# A nanobody against 3-hydroxyacyl-ACP dehydratase

Our target is a 3-hydroxyacyl-ACP dehydratase from Bacteroidota: MLKFIPQRYPVVMIDTLIDCNEKETRTSLTIEPDNMFSENGIFTEAGLMENIAQTAASKVGYECMLLNKPVPPGFIGAVKNLQVFQFPKVGDTINTRISIENEVFGITLISGSVFLNGQEIASAEMKIVLNGTTL

Our starting nanobody, numbered sequentially along the chain, is: QVQLVESGGGLVQAGGSLRLSCVVSGSTISKYVMGWYRQAPGKQRELVAAIIASGSTHYVDSVKGRFTISKDNAKKTVYLQMNSLKPEDTADYFCNLLILVYYGLSVWGQGTQVTVSS

Predicted structure:
């Protein structure tokens, strides 16, 4: 666990950035008992949405590192068409994959899929706005 | 408390090789993005190489084919093998552990000096 994270950072919904390339970004998260998006041992729809959003943000952060640039403040994303086929439980490890579908006028369209034990359990679409561009 | 300690720097003639090591204490390294940066006098710090949890690597163009980043998760150690060294590789080299990728939050080592004589 990252004991040295400043108190002011938002709740973290990814553990590991597994890989990041032109085609996709993959993360993992083990759902801890005290996860704020878990209720009665079940990781909620809000948790899945946040996990997908932070996976997209991790792509941006990693690419900024590679380009020797600071991470831009304030990503605003809209998650659409979330479908949950199975809710993960506390103790589960989920794997999330995102890919870029299109870029138009500073708006990036991405698709996301969440996997548990090799099976897709959720999917969504997301719009990311960079550099303060309004959706 | 996470600490990063670099070693392996020194003076070497152009065309020579060095292997840098970065030992991490207070954390595992397997799940983090690890990187080597360098800073020459009067220049900004720049990324040299990065390695991600999957083992995939990235290199700045000026070192591709000459430098290799690798890691040993059991030893909590990240390496930079530097071959075919040039005078322009002269810099302080820093190890970096990226804690929160999307915030750019990192832990840095103290650095190790590499000097390449012509």
């Amino acid at each position: 666990m990252l004991k040295f994270i400043p108190q002011r950072y938002p709740v973290v919904m990814i553990d590991t950035l597994i890989d990041c390339n032109e085609k996709e970004t993959r993360t993992s998260l083990t759902i801890e008992p005290d996860n704020m998006f878990s209720e009665n041992g079940i990781f909620t729809e809000a948790g899945l949405m946040e996990n997908i959003a932070q996976t997209a943000a991790s792509k941006v952060g990693y690419e900024c590192m590679l380009l020797n640039k600071p991470v831009p403040p304030g990503f605003i994303g809209a998650v659409k068409n979330l479908q949950v086929f199975q809710f993960p439980k506390v103790g589960d490890t989920i794997n999330t994959r995102i890919s870029i579908e299109n870029e138009v006028f500073g708006i990036t369209l991405i698709s996301g899929s969440v996997f548990l034990n090799g099976q897709e359990i959720a999917s969504a679409e997301m719009k990311i706005v960079l550099n303060g561009t309004t959706l | 408390q996470v600490q990063l300690v670099e070693s392996g720097g020194g003076l070497v003639q152009a065309g020579g090789s060095l292997r840098l090591s970065c030992v991490v204490s207070g954390s595992t390294i397997s799940k983090y993005v690890m990187g080597w940066y360098r800073q020459a006098p009067g220049k900004q710090r720049e990324l040299v190489a990065a390695i991600i949890a999957s083992g995939s690597t990235h290199y700045v163009d000026s070192v591709k084919g000459r430098f290799t980043i690798s890691k040993d998760n059991a030893k909590k150690t990240v390496y930079l093998q530097m071959n075919s060294l040039k005078p322009e590789d002269t810099a302080d080299y820093f190890c970096n552990l990226l804690i929160l990728v999307y915030y750019g939050l990192s832990v840095w080592g103290q650095g190790t000096q590499v000097t390449v004589s012509s």

Every structure and every effect on binding here is a computer prediction, not a measurement.

## I to F at position 52, A to G at position 53

We begin in the binder's CDR2, where I52 touches the target's L17, I18, D19 and Y62, and A53 touches I18. These replacements yield a mutant predicted to grip far less firmly. It cannot be placed reliably, so we can't yet blame either one.

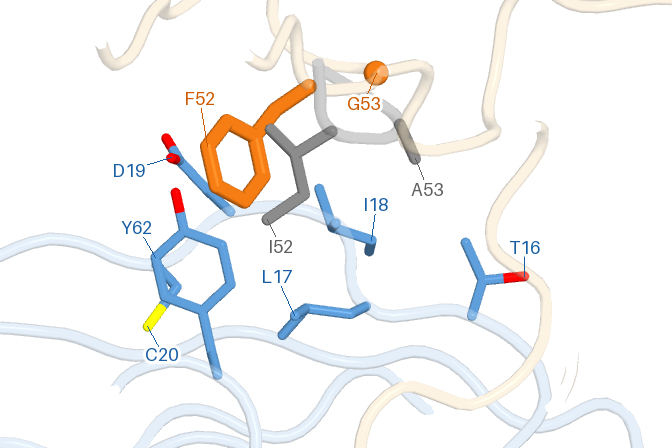
Replacements at positions 52 and 53 near target L17, I18, D19 and Y62, with old side chains gray, new ones orange and target residues blue. Here and below, any dashes link polar atoms that lie close in one sampled model; only those that persist from model to model count as bonds in the text.

## S to Y at position 54, Y to F at position 103

The binder's S54 hydrogen-bonds to the target's I18 backbone and D19, while Y103, in CDR3, rests against Y9 and P10. The pair severely compromises predicted affinity. No trustworthy structure emerges, though tyrosine may be too large for serine's close bonding.

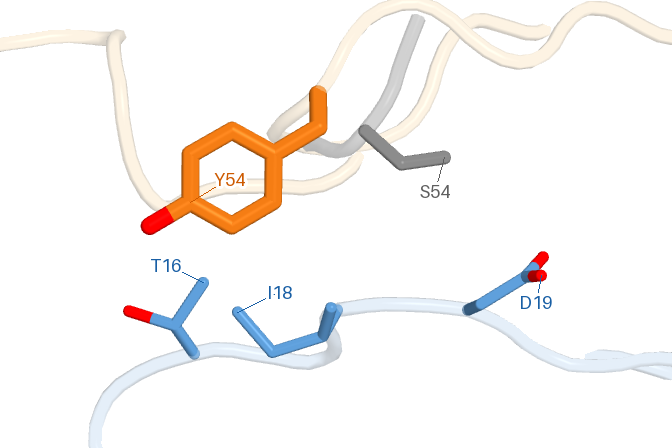
S to Y at position 54, beside target T16, I18 and D19.

## N to D at position 96, Y to W at position 102

In CDR3, N96 grazes the target's M65, and Y102 touches A57. These replacements seem inconsequential for predicted binding, and we don't keep them. Both new residues make the same contacts as the old, so the extra charge and larger ring apparently add little.

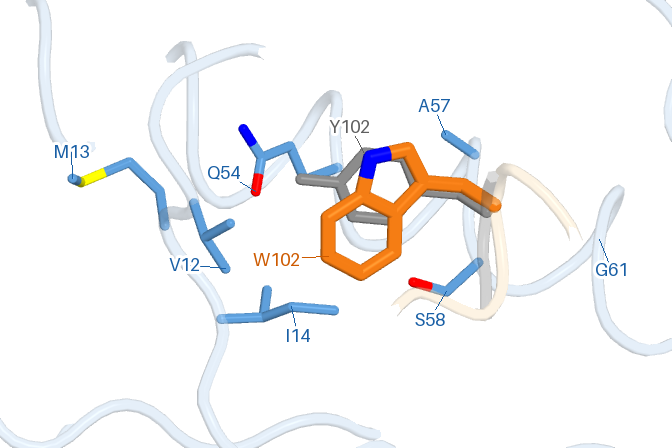
Y to W at position 102, near target V12, I14, Q54 and A57.

## N to W at position 96, I to F at position 99

Again we replace N96, at the edge of the target's M65, along with I99, which contacts the target's F4. Of the two designs, the better predicted binder is the best design so far. W96 reaches M65, but the framework's Y37 and L47 lose it, and F99 finds no lasting partner. Those losses may outweigh the gains.

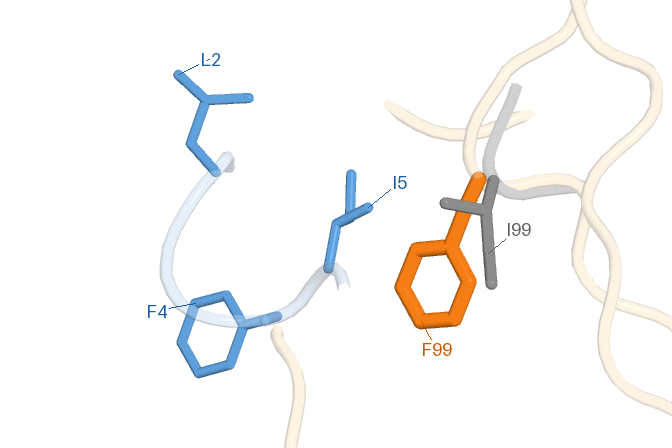
I to F at position 99, near target L2, F4 and I5.

## A to G at position 53

Now we remove only the methyl group of A53, which touches the target's I18. For predicted binding, this is strongly unfavorable. G53 gains a backbone hydrogen bond with target L17, but the binder's I52 loses L17 and its S54 loses the bond to D19. Glycine's flexibility probably unsettles the loop.

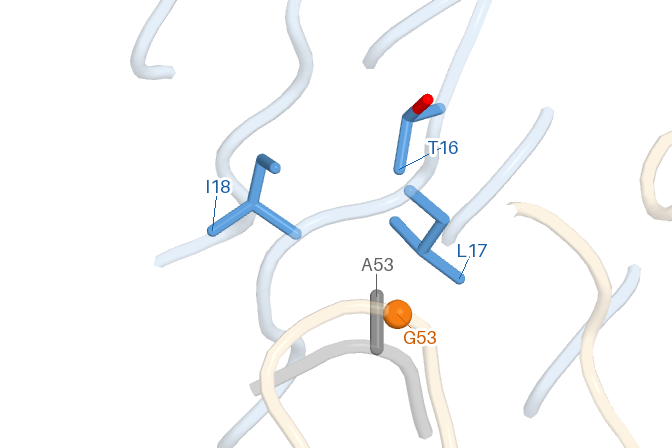
A to G at position 53, beside target T16, L17 and I18.

## V to W at position 33, A to F at position 50

V33, in CDR1, lies against the target's Y62 and M65, and A50, in CDR2, brushes both of these and L66. We get a binder expected to hold on much more weakly. Its position is uncertain, but there may be no room for both rings against this target helix.

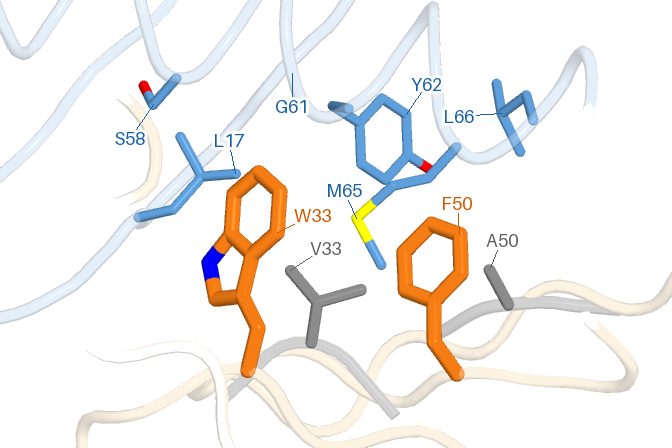
Replacements at positions 33 and 50, facing target Y62, M65 and L66.

## I to F at position 52

Here we change just I52, which sits among the target's L17, I18, D19 and Y62. The replacement sharply lowers computed affinity. F52 trades I18 for C20, while the binder's V33 loses Y62 and its A53 loses I18. The rigid ring likely pushes its neighbors out of place.

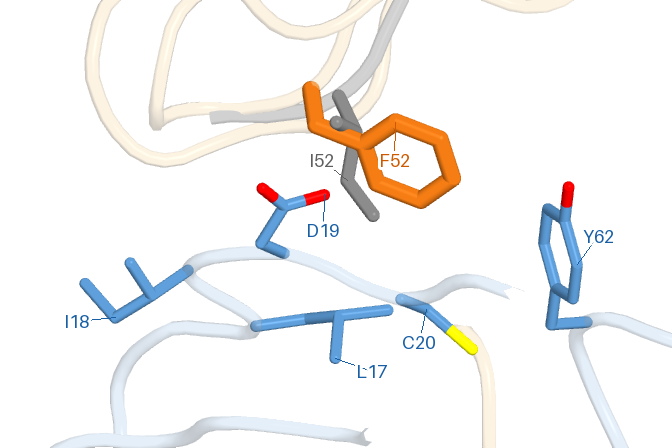
I to F at position 52, among target L17, I18, D19, C20 and Y62.

## I to Y at position 52, L to F at position 105

We try another ring where I52 meets the target's strand and Y62, and also replace CDR3's L105, which touches target Y9. The combination appears very unfavorable to predicted binding. We get no dependable structure; the result fits a dislike of rings at 52, but we can't separate out position 105.

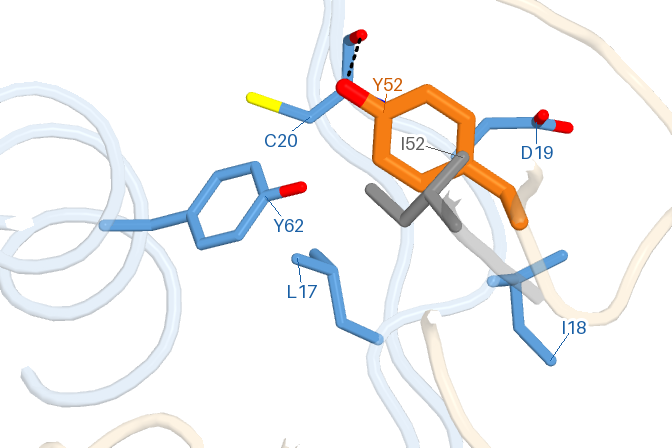
I to Y at position 52, near target L17, I18, D19 and Y62.

## Y to L at position 102, Y to R at position 103

Back in CDR3, Y102 touches the target's A57, and Y103 touches Y9 and P10. This time the better predicted binder is the mutant, which becomes the best design so far. L102 nestles among target V12, I14, Q54, A57 and S58, while R103 lies along R8 and hydrogen-bonds to the Y9 backbone. Leucine may enter a hollow that rings can't, although the replacements share the credit. Contacts with target F4 disappear, so they seem dispensable.

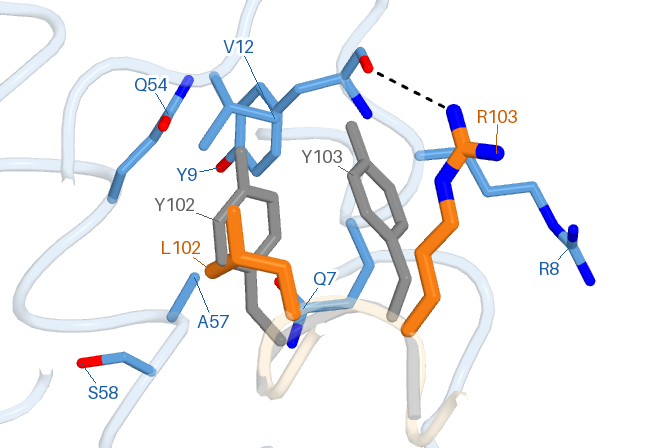
Replacements at positions 102 and 103, near target R8, Y9, V12, Q54, A57 and S58.

## G to L at position 35, S to T at position 56

G35, in CDR1, only skims the target's M65, and S56, in CDR2, hydrogen-bonds to D19. The predicted effect on binding is unfavorable. T56 keeps its bond and L35 reaches M65, but the binder's V33 and Y37 lose M65, and R45 loses its backbone bond to target N68. Crowding by leucine is a plausible cause.

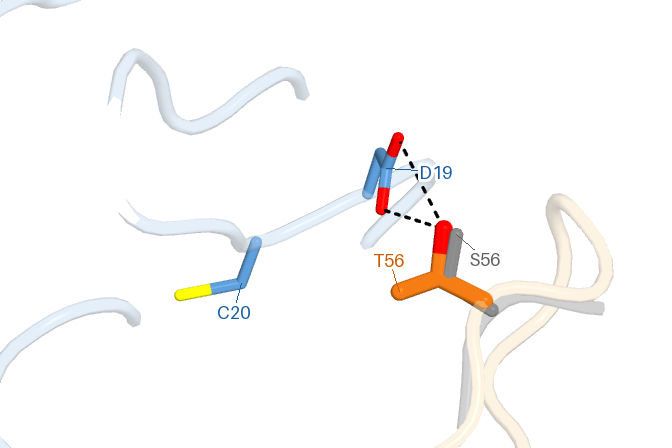
S to T at position 56, beside target D19 and C20.

## A to Y at position 53, S to Y at position 54

Both binder residues touch the target's I18, and S54 hydrogen-bonds to its backbone and to D19. The resulting mutant has a far weaker predicted grip. Both tyrosines touch I18, and Y53 reaches T16, but position 54's hydrogen bonds are gone. Added surface apparently can't make up for them.

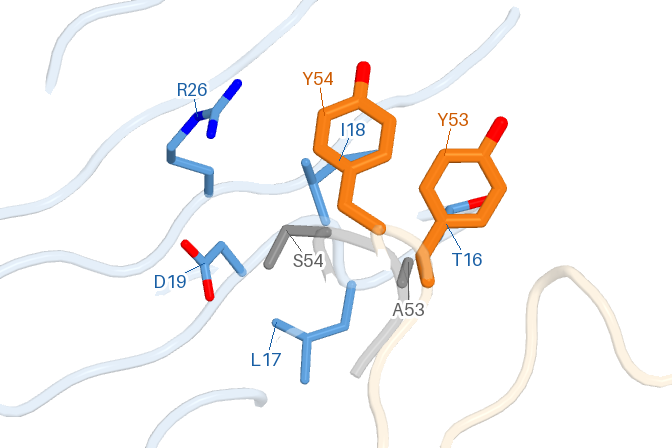
Tyrosine replacements at positions 53 and 54, near target T16, I18 and D19.

## N to R at position 96

We return to N96, still hardly in contact with the target's M65. The replacement boosts predicted affinity, and we carry it forward. R96 lies against M65, and the binder's L102 picks up target Y9. Arginine's long, flexible chain probably supplies reach that aspartate lacks, without tryptophan's bulk.

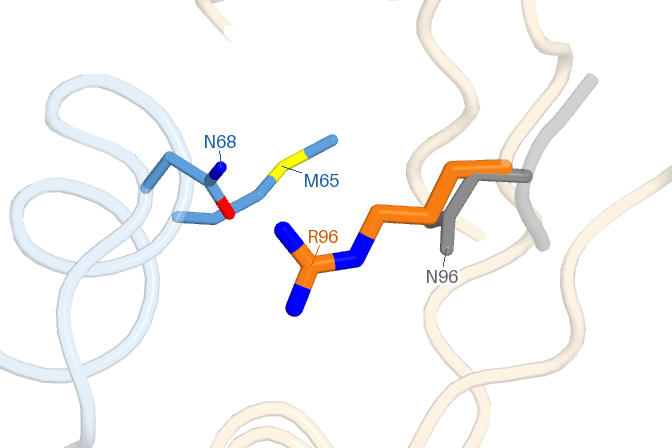
N to R at position 96, near target M65 and N68.

## G to L at position 104

G104, in CDR3, has only a glancing contact with the target's V71. Leucine here seems to make no real difference to predicted binding, so glycine stays. L104 touches target G61, C64, M65 and V71, but the binder's R96 loses M65, and Y37 loses N68 and its bond to the M65 backbone. Gains and losses may simply cancel.

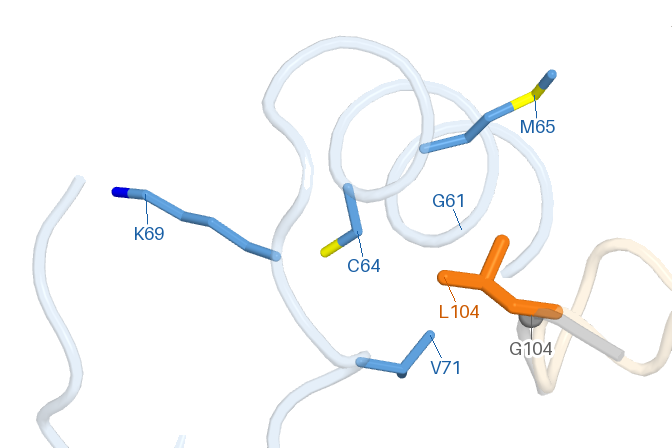
G to L at position 104, among target G61, C64, M65 and V71.

## R to F at position 103

At this stage, the binder's R103 hydrogen-bonds to the backbone of target Q7 and R8, and touches R8 and Y9. The comparison predicts that the best design so far binds better than the mutant. F103 rests on Y9 and P10, as tyrosine did, but can't donate those bonds, and the binder's Y37 and R96 lose contacts too. This target loop seems to prefer a long, polar partner.

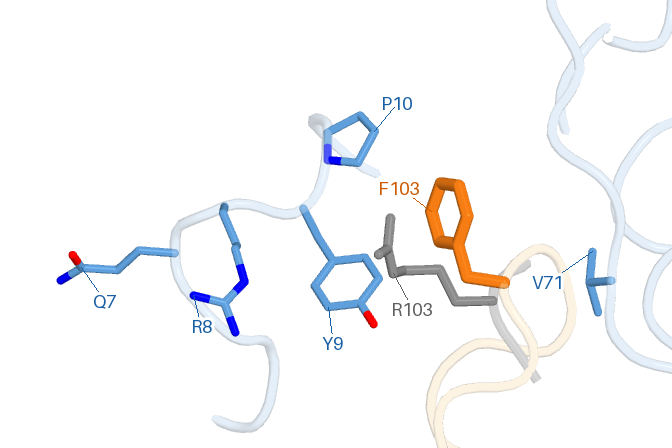
R to F at position 103, beside target Q7, R8, Y9 and P10.

## I to L at position 52, L to E at position 100

I52 currently touches the target's L17 through C20 and Y62, while L100, in CDR3, touches V12. The computed effect is favorable, and we keep both replacements. L52 retains L17, D19 and Y62, E100 forms a salt bridge with target R8, and the binder's L102 gains R8 and a backbone bond to Q7. The charge pairing is a tempting explanation, but neither replacement is tested alone.

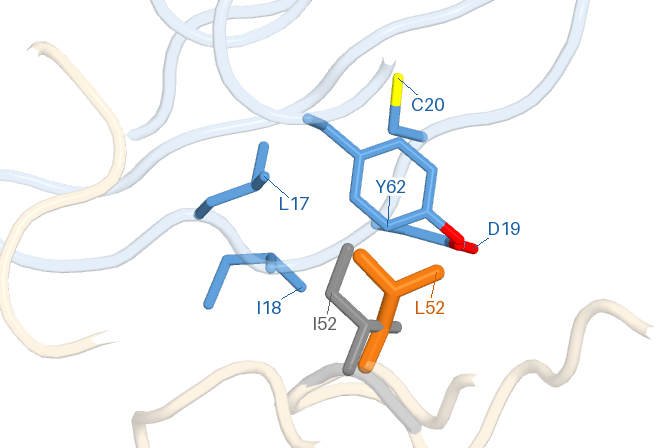
I to L at position 52, near target L17, D19 and Y62.

## S to R at position 54, S to A at position 56

Both serines hydrogen-bond to the target's D19, and S54 also bonds to the I18 backbone. Replacing them yields a binder predicted to grip less firmly. Those bonds vanish, R54 brings positive charge near the target's R26, and the salt bridge from the binder's E100 is lost. Missing bonds and repulsion probably both contribute.

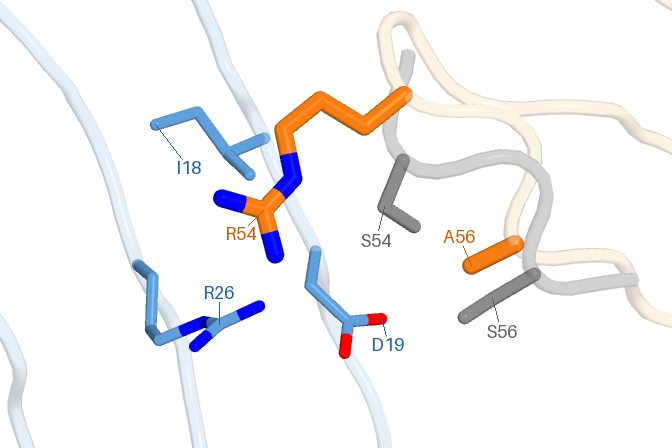
Replacements at positions 54 and 56, near target I18, D19 and R26.

## What this target wants

Our best design overall is predicted to bind far better than the start, with a confidently modelled interface. It carries I to L at position 52, N to R at position 96, L to E at position 100, Y to L at position 102 and Y to R at position 103.

Its sequence is: QVQLVESGGGLVQAGGSLRLSCVVSGSTISKYVMGWYRQAPGKQRELVAAILASGSTHYVDSVKGRFTISKDNAKKTVYLQMNSLKPEDTADYFCRLLIEVLRGLSVWGQGTQVTVSS

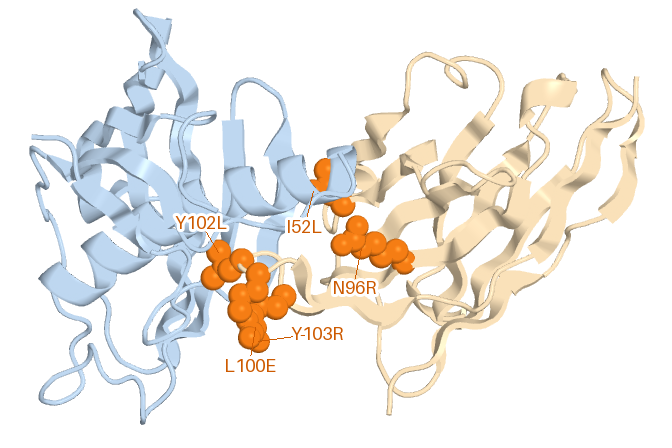
The final complex, with the target pale blue, the binder pale orange and the changed side chains as orange spheres.

So what do the predictions favor? Along the target's L17 to D19 strand, they favor a compact CDR2: an aliphatic residue at 52, alanine at 53, and small hydroxyl side chains at 54 and 56 to bond with D19.

Against the helix carrying target Y62 and M65, they favor keeping the binder's V33, Y37 and V101, with a long, flexible R96 that in the final model also hydrogen-bonds to target N68.

In the rest of CDR3, they favor leucine at 102 for the hollow by target V12 and A57, and glutamate at 100 opposite target R8. Arginine beats phenylalanine at 103, although it ends up near R8's like charge and without its earlier backbone bonds.

They disfavor rings at 52, glycine at 53 and large residues at 54. And they caution against bulk around target M65, where a new contact often comes at the price of an existing one.